# Nanobody mutations against a group 2 family glycosyltransferase

The target is a glycosyltransferase, group 2 family protein, from the Bacteroidota/Chlorobiota group; the sequence shown may be only one domain of it.

Target sequence: MLQPTFSIITITYNAVRLVEQTLLNVLSQSYPNIEYIVIDGGSTDGTVDIIKRYESGLAYWVSEPDKGIYDAMNKGLQKATGDYVWFINAGDSLCSSDTVQSVVSRLQKRKTLPDIIYGETNIVDEERRSLGLRRLRAPRKLSWKSFRMGMLVCHQSFIPKRTVAPLYDLQYRYSADFDWCIRCMKQARSFCNTHLILSDFLDGGTSTTQRKASLRERYAIMCKYYGTFVTVLLHGWFAIRFYTAKCLKGRV

Starting nanobody (VHH), the first lead: QVQLVESGGGLVQAGDSLRLSCAASGLLSSFVLMGWFRQAPGREREFVASILKTGRVFYGTDSVKGRFAISRDNAKNTMYLQMNSLKPEDTAVYYCAAIRLLEGSRIEEYWGQGTQVTVSS

Structure prediction before any mutation:
Amino acid sequence: MLQPTFSIITITYNAVRLVEQTLLNVLSQSYPNIEYIVIDGGSTDGTVDIIKRYESGLAYWVSEPDKGIYDAMNKGLQKATGDYVWFINAGDSLCSSDTVQSVVSRLQKRKTLPDIIYGETNIVDEERRSLGLRRLRAPRKLSWKSFRMGMLVCHQSFIPKRTVAPLYDLQYRYSADFDWCIRCMKQARSFCNTHLILSDFLDGGTSTTQRKASLRERYAIMCKYYGTFVTVLLHGWFAIRFYTAKCLKGRV
Amino acid sequence: QVQLVESGGGLVQAGDSLRLSCAASGLLSSFVLMGWFRQAPGREREFVASILKTGRVFYGTDSVKGRFAISRDNAKNTMYLQMNSLKPEDTAVYYCAAIRLLEGSRIEEYWGQGTQVTVSS
């Protein structure tokens, strides 16, 4: 019977209104083999006081300044000792108290642990109401080339073995997770599509400036792995598909 | 709709023990977390102890840890705070609180009206 340990890592910074729901969600999981790690970026808004209330349930936590979210993720990765790493950041959550157990149940048909476990992501608003599944859907079969079509698996529903999870590349400020997932997949030999909704992602309403910067980084990452020529062609295709879909939805 | 009612407060002397009770109108198993906060006059509400539905307990300060014990009794649908070796600085209104996690990890908080604990020297 396969019973791996999951290192669940929560990154938080000045999230006093959001962090407790994430802490409770992870701490209330029915699956027992969870190493819960919390990395706080030096919060000053009462976030640390909340974390302290749950301290005995954490395998590790720290509050200290960082160089951005991916620096904090690297701190969490370096503390992880479980079989898998799973990021659930403040304001996000696992879909239910049984989510990790459900993943483990899907693994029981296997003889050995897969290198990457993945699934679907649900989107929630600030009132935690479901807005439906994430627009980009997880492919039935996943490889590092799958991300030519965009980030098809959400970072918080992408669960690599610790042994195939390198550090995040801190040259990227906004899309290091896109690079990181590709690098994990290039190291992986086996994948498990759970066919489950794994995480609730909080729709944060990213600013236009941050979205543009993220897309520029993602373009550069795609050029690195897929080539400049292919990347240009793919972005032309994305533009055609976007405007075709907009015209069809706007026709009434 | 959910009501929490505290009982067991009162006036005691330093060194005495008290057991606070919190009864809920709904099933205790529906709350992911239950706990106690206290508020002395002119001070902010302070975390005392909490217990997850899994039985894991958390305590606010080292001075409370070791003297106070929190527990749930689902058969009696009641949460308890056993307070031993009471000190005058434990004088406060003690509030029962509970959290339900709903779909999407939405938190619903419930609070009791409080029970007075007074510890004379």

Structures and outcomes alike are computed: every effect on binding given below comes from a model's scoring of the interface, and none has been measured. Residues are numbered sequentially along each chain shown.

1. The first candidate carries Arg56Asn, in CDR2 of the binder. The mutation is predicted to be strongly deleterious, so the starting design remains the current lead. In the lead, Arg56 lies against Gly57 of the target, at the end of a helix. Asn56 keeps no lasting contact with the target. Asparagine is shorter than arginine and carries no charge, so a likely reason is that it cannot replace what the long, positive side chain does here.

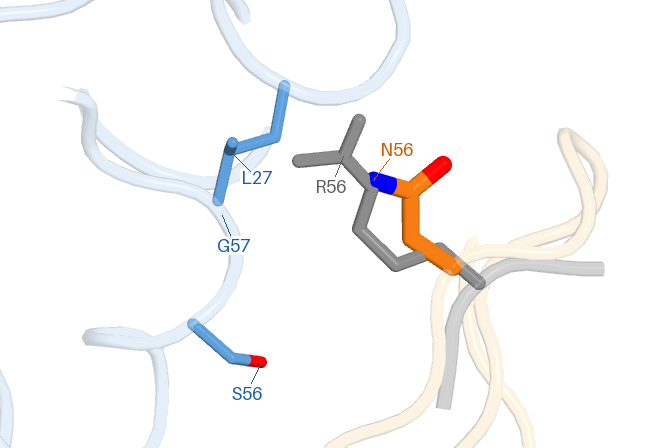
Close-up of Arg56Asn near target residues Leu27, Ser56 and Gly57, with the old side chain in gray, the new one in orange and the target's residues in blue. Only one of the repeated predictions is pictured each time, with dashes for its possible hydrogen bonds; a bond that most other predictions lack is treated as absent in the text.

2. Phe58Trp changes another CDR2 position, swapping one aromatic side chain for a larger one. Predicted affinity decreases sharply, and the lead does not change. Phe58 sits against the target's Tyr54 and Ser56. With Trp58 the model does not settle on a trustworthy placement, so its new contacts cannot be read. Tryptophan is still aromatic and hydrophobic, which suggests that its extra bulk is the problem.

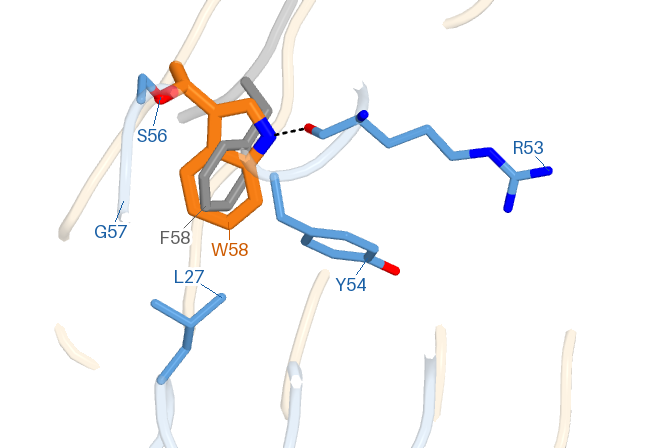
Close-up of Phe58Trp, with target residues Arg53, Tyr54, Ser56 and Gly57 among those drawn.

3. Ser105Ile replaces a small polar residue in CDR3 with a larger hydrophobic one. By the model, this candidate is less likely to bind than the lead, which stays in place. Ser105 hydrogen-bonds to the target's Asn25 and Ser93. Ile105 touches both of those residues, along with Gln21 and Arg128, but makes no hydrogen bond to them. The neighbouring Gly104 also loses its backbone hydrogen bond to Arg128. More contact does not help here, probably because a hydrophobic side chain cannot satisfy polar partners.

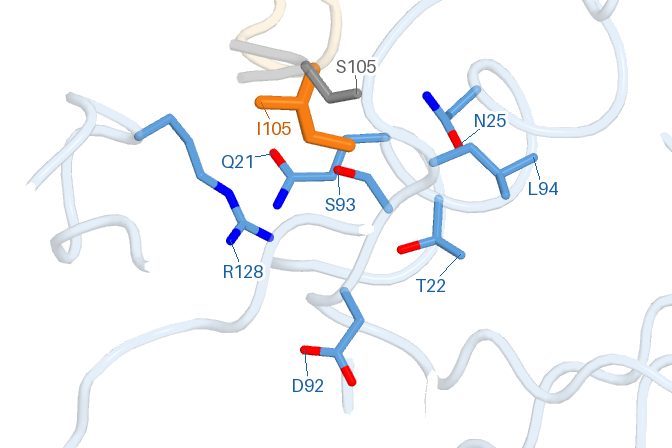
Close-up of Ser105Ile beside target residues Gln21, Asn25, Ser93 and Arg128, among others.

4. Phe58Ala returns to the CDR2 phenylalanine and cuts it back to a single methyl group. It is predicted to be highly deleterious, and the lead is kept. The phenylalanine's packing against target residues Tyr54 and Ser56 has no reliable replacement, since the model gives no dependable pose for the variant. Alanine is far smaller and not aromatic, so it probably leaves this contact largely unfilled.

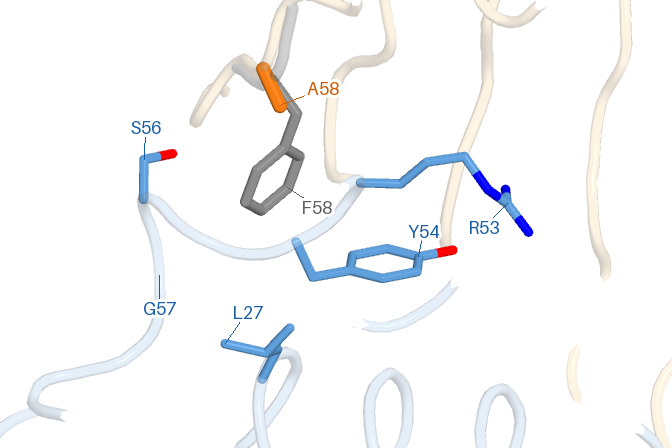
Close-up of Phe58Ala, with the variant laid onto the earlier design's pose, near target residues Arg53, Tyr54, Ser56 and Gly57.

5. Arg56Lys exchanges one long, positively charged CDR2 side chain for another. The mutation is predicted to be neutral, and with no gain to carry forward, the lead stays as it is. The contact with the target's Gly57 gives way to a hydrogen bond from the Lys56 side chain to the backbone of Ser56. Both residues are long and positive, unlike asparagine at the same position, which may be why the change is tolerated.

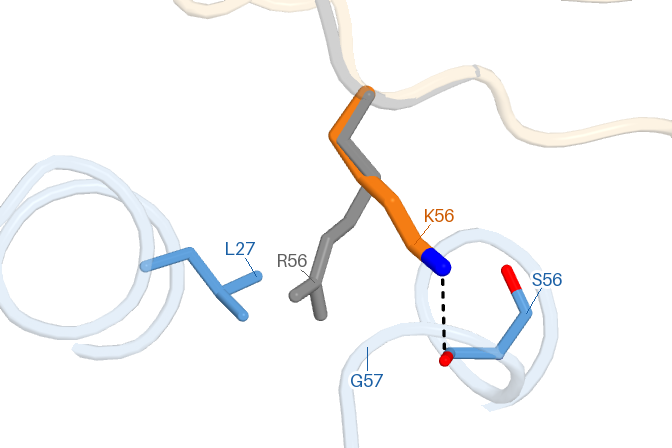
Close-up of Arg56Lys with target residues Leu27, Ser56 and Gly57.

6. Phe58Val tries a mid-sized, branched hydrophobic residue in CDR2. Predicted affinity falls by a large margin, and the lead is unchanged. Phe58 rests on target residues Tyr54 and Ser56, whereas the pose of Val58 is too uncertain to interpret. Valine is hydrophobic but smaller than phenylalanine and has no ring, so hydrophobic character alone seems not to be enough at this position.

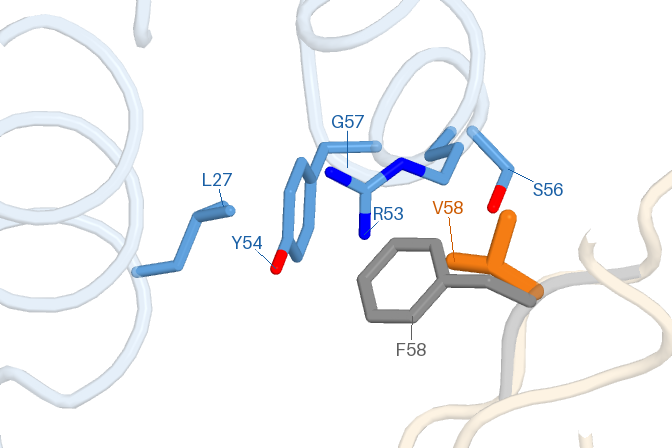
Close-up of Phe58Val, with the variant laid onto the earlier design's pose, near target residues Tyr54, Ser56 and Gly57, among others.

7. Phe58Thr puts a small side chain with a hydroxyl group at the same position. The model rates this candidate much less likely to bind, and the lead carries on without it. The packing on the target's Tyr54 and Ser56 is again the contact at stake, and again no firm placement emerges for the variant. Threonine lacks both the size and the aromatic ring of phenylalanine, and its polarity does not appear to compensate.

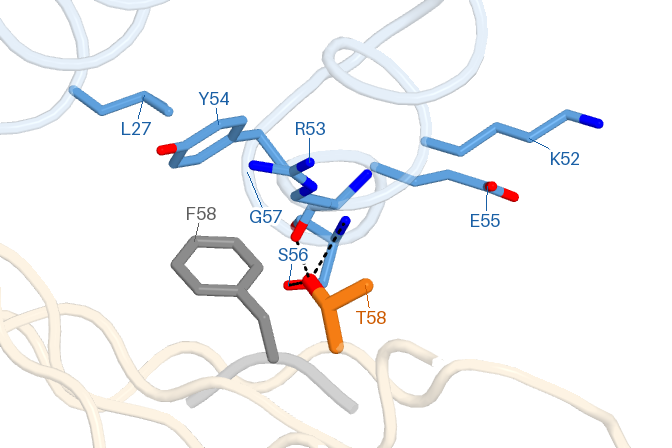
Close-up of Phe58Thr, with target residues Arg53, Tyr54, Glu55 and Ser56 among those drawn.

8. Ile107Leu is a subtle change in CDR3, between two hydrophobic residues of the same size but different branching. It is predicted to be beneficial, and the design carrying Leu107 becomes the current lead. Ile107 packs against Glu20 and Gln21 on a helix of the target, and Leu107 packs against the same two residues. The listed contacts therefore do not explain the gain. A slightly better fit of the differently branched side chain is possible, but remains a guess.

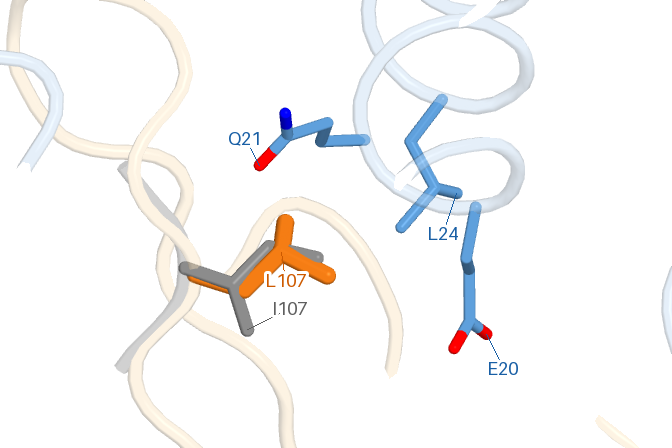
Close-up of Ile107Leu beside target residues Glu20, Gln21 and Leu24.

9. Arg56Lys is tried again, now alongside Leu107. It is once more predicted to be neutral, so the lead keeps its arginine. In this lead, the Arg56 side chain hydrogen-bonds to the backbone of the target's Ser56 and packs on Gly57. Lys56 keeps the hydrogen bond and packs on Ser56 instead. The retained bond and positive charge fit with the lack of any real change.

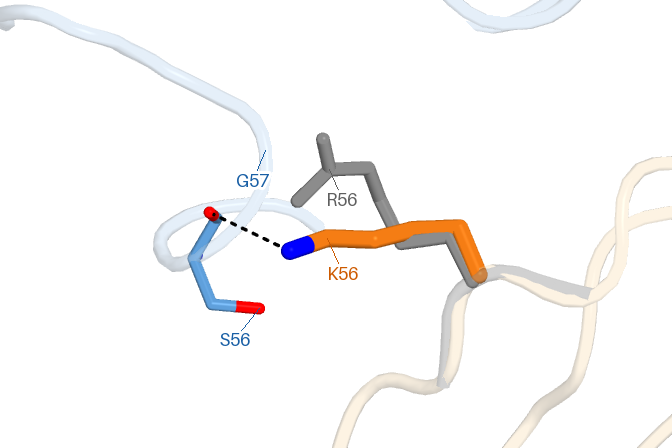
Close-up of Arg56Lys, made in the design with Leu107, near target residues Ser56 and Gly57.

10. Val32Tyr introduces a large aromatic residue in CDR1. Predicted affinity drops steeply, and the mutation is not carried forward. Val32 makes only slight contact with Leu24 and Ser28 on a target helix, and the model finds no convincing pose once tyrosine takes its place. Tyrosine is much bulkier than valine, so there may be too little room for it, even though the original residue contributes little direct contact.

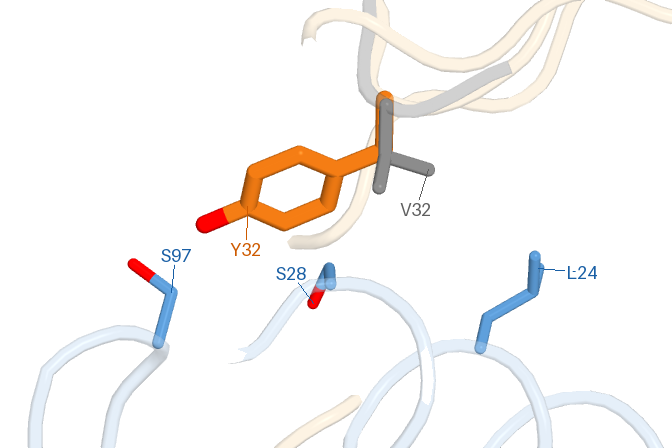
Close-up of Val32Tyr with target residues Leu24, Ser28 and Ser97.

11. Ser105His keeps a polar residue at this CDR3 position but makes it much larger. The candidate is predicted to bind less well, and the lead stands. Ser105's hydrogen bonds to the target's Asn25 and Ser93 disappear. The His105 side chain instead bonds to the backbone of Leu94 and Cys95 and packs on Cys95 and Ser96. Elsewhere, Leu107 gains contact with the target's Leu24, while Phe58 loses contact with Ser56. Because histidine can also form hydrogen bonds, its size is the likelier obstacle to keeping the original pairings.

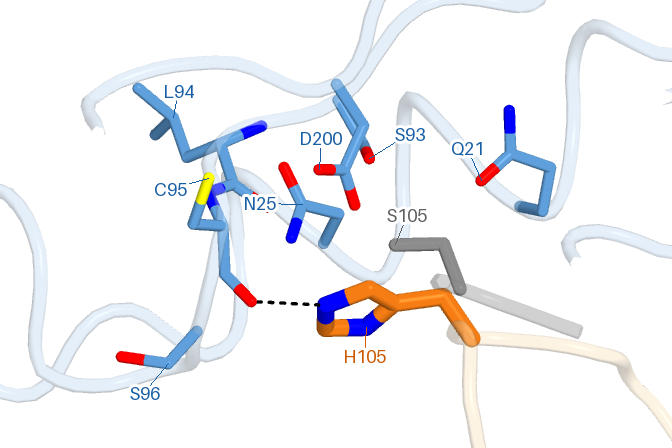
Close-up of Ser105His near target residues Asn25, Ser93, Leu94, Cys95 and Ser96, among others.

12. Leu52Lys places a positive charge in CDR2 where the lead has a hydrophobic side chain. It is predicted to be severely deleterious, and the lead remains unchanged. Leu52 packs on Leu27 in a target helix, a contact between two hydrophobic residues. No reliable pose is available for Lys52. A charged side chain is a poor match for leucine, which probably accounts for at least part of the loss.

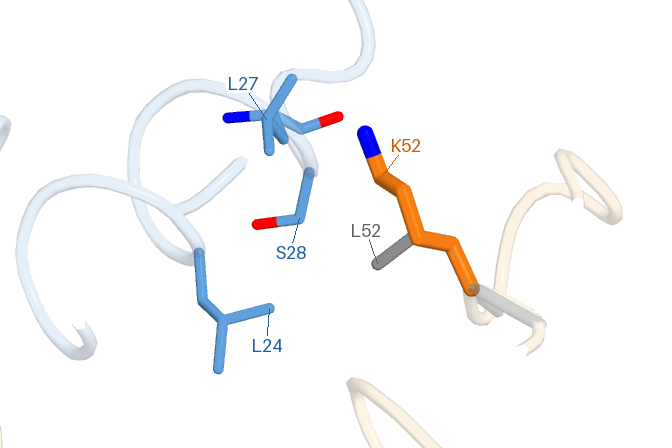
Close-up of Leu52Lys, with the variant laid onto the earlier design's pose, near target residues Leu24, Leu27 and Ser28.

13. Phe58Ser tests a very small polar residue at the CDR2 aromatic position. The model again predicts a large loss of affinity, leaving the lead in place. This time the contacts are visible. Ser58 hydrogen-bonds to the backbone of the target's Arg53 and Ser56 and to the Ser56 side chain, but the packing on Tyr54 is gone. Around it, Val32 gains contact with Leu24, Ser50 bonds to the backbone of Arg53, and Leu52 packs on Tyr54. Meanwhile, Leu33 loses Leu24 and Arg56 loses Gly57. The new polar contacts apparently do not make up for the missing aromatic bulk.

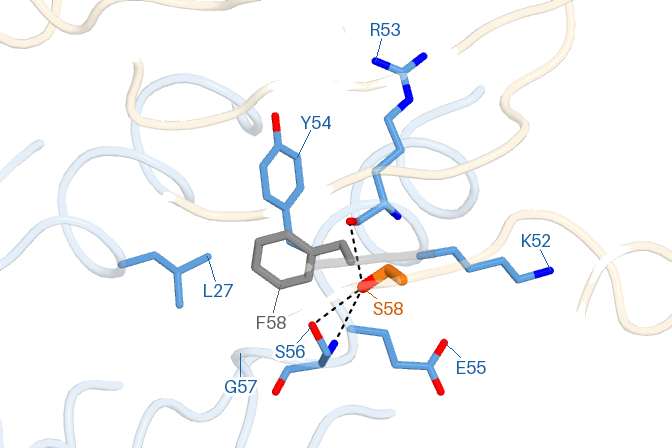
Close-up of Phe58Ser, with target residues Arg53, Tyr54, Ser56 and Gly57 among those drawn.

14. Leu101Pro replaces a flexible hydrophobic side chain in CDR3 with a rigid ring. Binding is predicted to be far weaker, and the lead keeps Leu101. That leucine packs on the target's Asn25 in the current lead, while Pro101 holds no steady contact. Two losses appear elsewhere: Arg56 no longer packs on Gly57, and Ser105 loses its hydrogen bond to Asn25. Proline restricts the backbone, so it may disturb the loop as well as remove a side-chain contact.

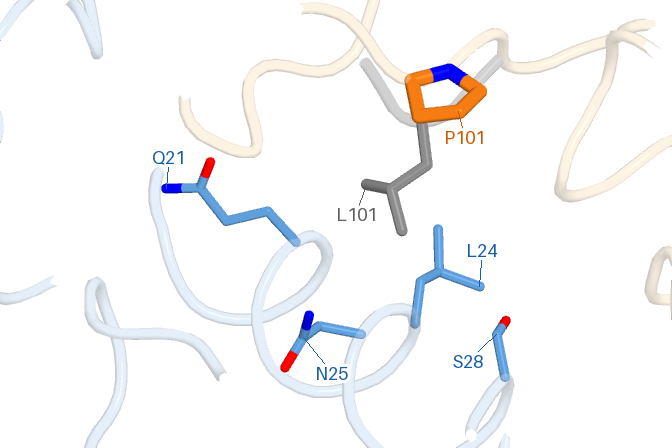
Close-up of Leu101Pro beside target residues Gln21, Leu24, Asn25 and Ser28.

15. Leu52Phe keeps the CDR2 position hydrophobic but makes the side chain larger and aromatic. This candidate is much less likely to bind, by the model, and is set aside. Leu52's partner is the target's Leu27; for Phe52 no pose can be trusted. Since phenylalanine preserves the hydrophobic character, its greater size is a plausible reason for the loss.

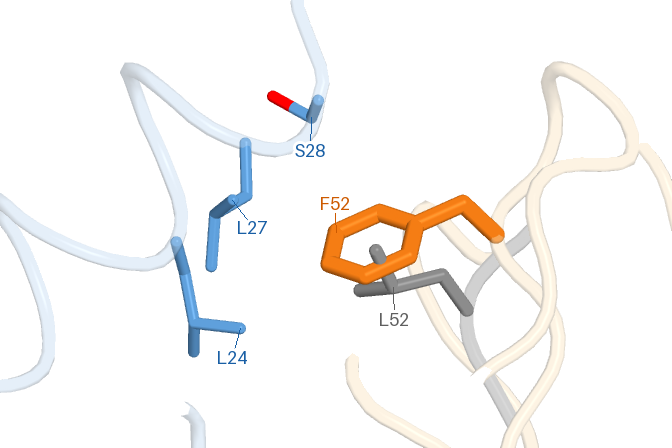
Close-up of Leu52Phe with target residues Leu24, Leu27 and Ser28.

16. Gly104His adds a side chain to CDR3 where there was none. Predicted affinity increases, and the design with both Leu107 and His104 becomes the current lead. Gly104 offers only a backbone hydrogen bond to the target's Arg128, and His104 retains it. The new side chain also hydrogen-bonds to Asn122 and Asp200 and packs on Val124, Arg128, Ser130 and Asp200. The likely benefit is that a polar aromatic ring can combine hydrogen bonding with packing in this mixed patch.

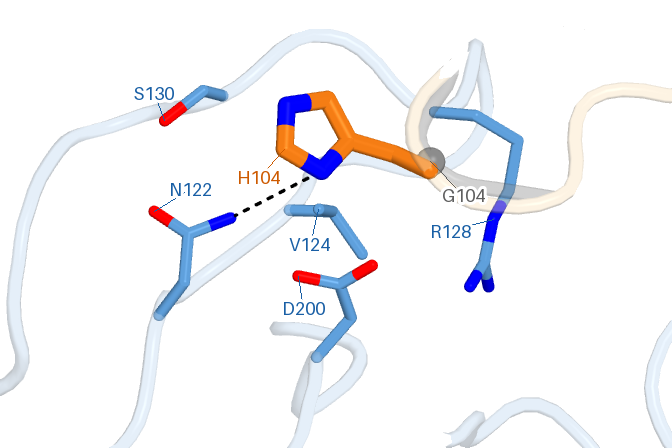
Close-up of Gly104His among target residues Asn122, Val124, Arg128, Ser130 and Asp200.

17. His104Leu replaces the new histidine with a purely hydrophobic side chain. The mutation is predicted to be deleterious, so His104 stays. Leu104 still packs on the target's Val124, Arg128 and Ser130, adds Arg129 and keeps the backbone hydrogen bond to Arg128. What it loses is the side-chain hydrogen bonding to Asn122 and Asp200, along with the packing on Asp200. Leu107 gains contact with Leu24, but this does not offset the change. Leucine's inability to hydrogen-bond through its side chain is the simplest explanation.

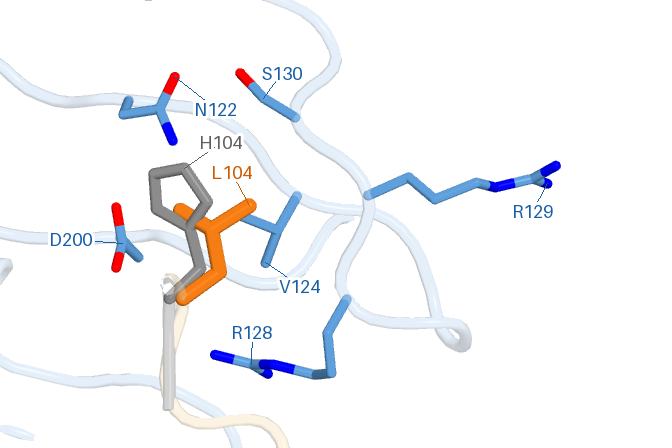
Close-up of His104Leu among target residues Asn122, Val124, Arg128, Arg129, Ser130 and Asp200.

The best design overall is the last lead, the starting nanobody with Ile107Leu and Gly104His. It is predicted to bind far better than the starting design, and the model is confident in its interface.

Final nanobody: QVQLVESGGGLVQAGDSLRLSCAASGLLSSFVLMGWFRQAPGREREFVASILKTGRVFYGTDSVKGRFAISRDNAKNTMYLQMNSLKPEDTAVYYCAAIRLLEHSRLEEYWGQGTQVTVSS

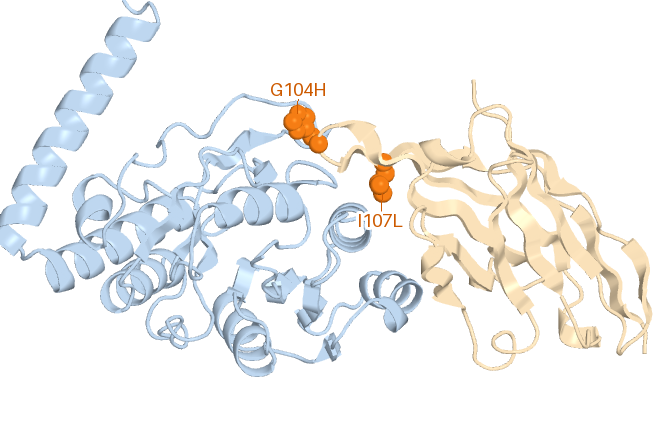
The whole final complex, with the target in pale blue, the binder in pale orange and the side chains that differ from the start as orange spheres.

## What this target wants from a binder

The predictions favor keeping phenylalanine at binder position 58, against the target's Tyr54 and Ser56. Tryptophan, valine, threonine, alanine and serine all fare far worse, so both aromatic character and the right size seem to matter. Nearby, position 52 favors leucine against Leu27; a charged lysine and a larger phenylalanine are both strongly disfavored. Position 56 suits a long, positive side chain, with arginine and lysine about equal and asparagine much worse.

In CDR3, position 105 favors a small polar serine that can hydrogen-bond to Asn25 and Ser93. Position 104 favors histidine, which can reach Asn122 and Asp200; leucine packs there but is predicted to be weaker. Leucine is preferred over isoleucine at 107, for reasons the contacts do not show. Leucine at 101 should not become proline, though the losses elsewhere leave the exact cause open. In CDR1, tyrosine at 32 is best avoided, probably because of its bulk.

Across these positions, extra contacts do not guarantee a better prediction: the type and size of the side chain matter too. One question stays open. The binder's Glu109 sits close to the target's Glu20, a pairing of like charges that no candidate tests.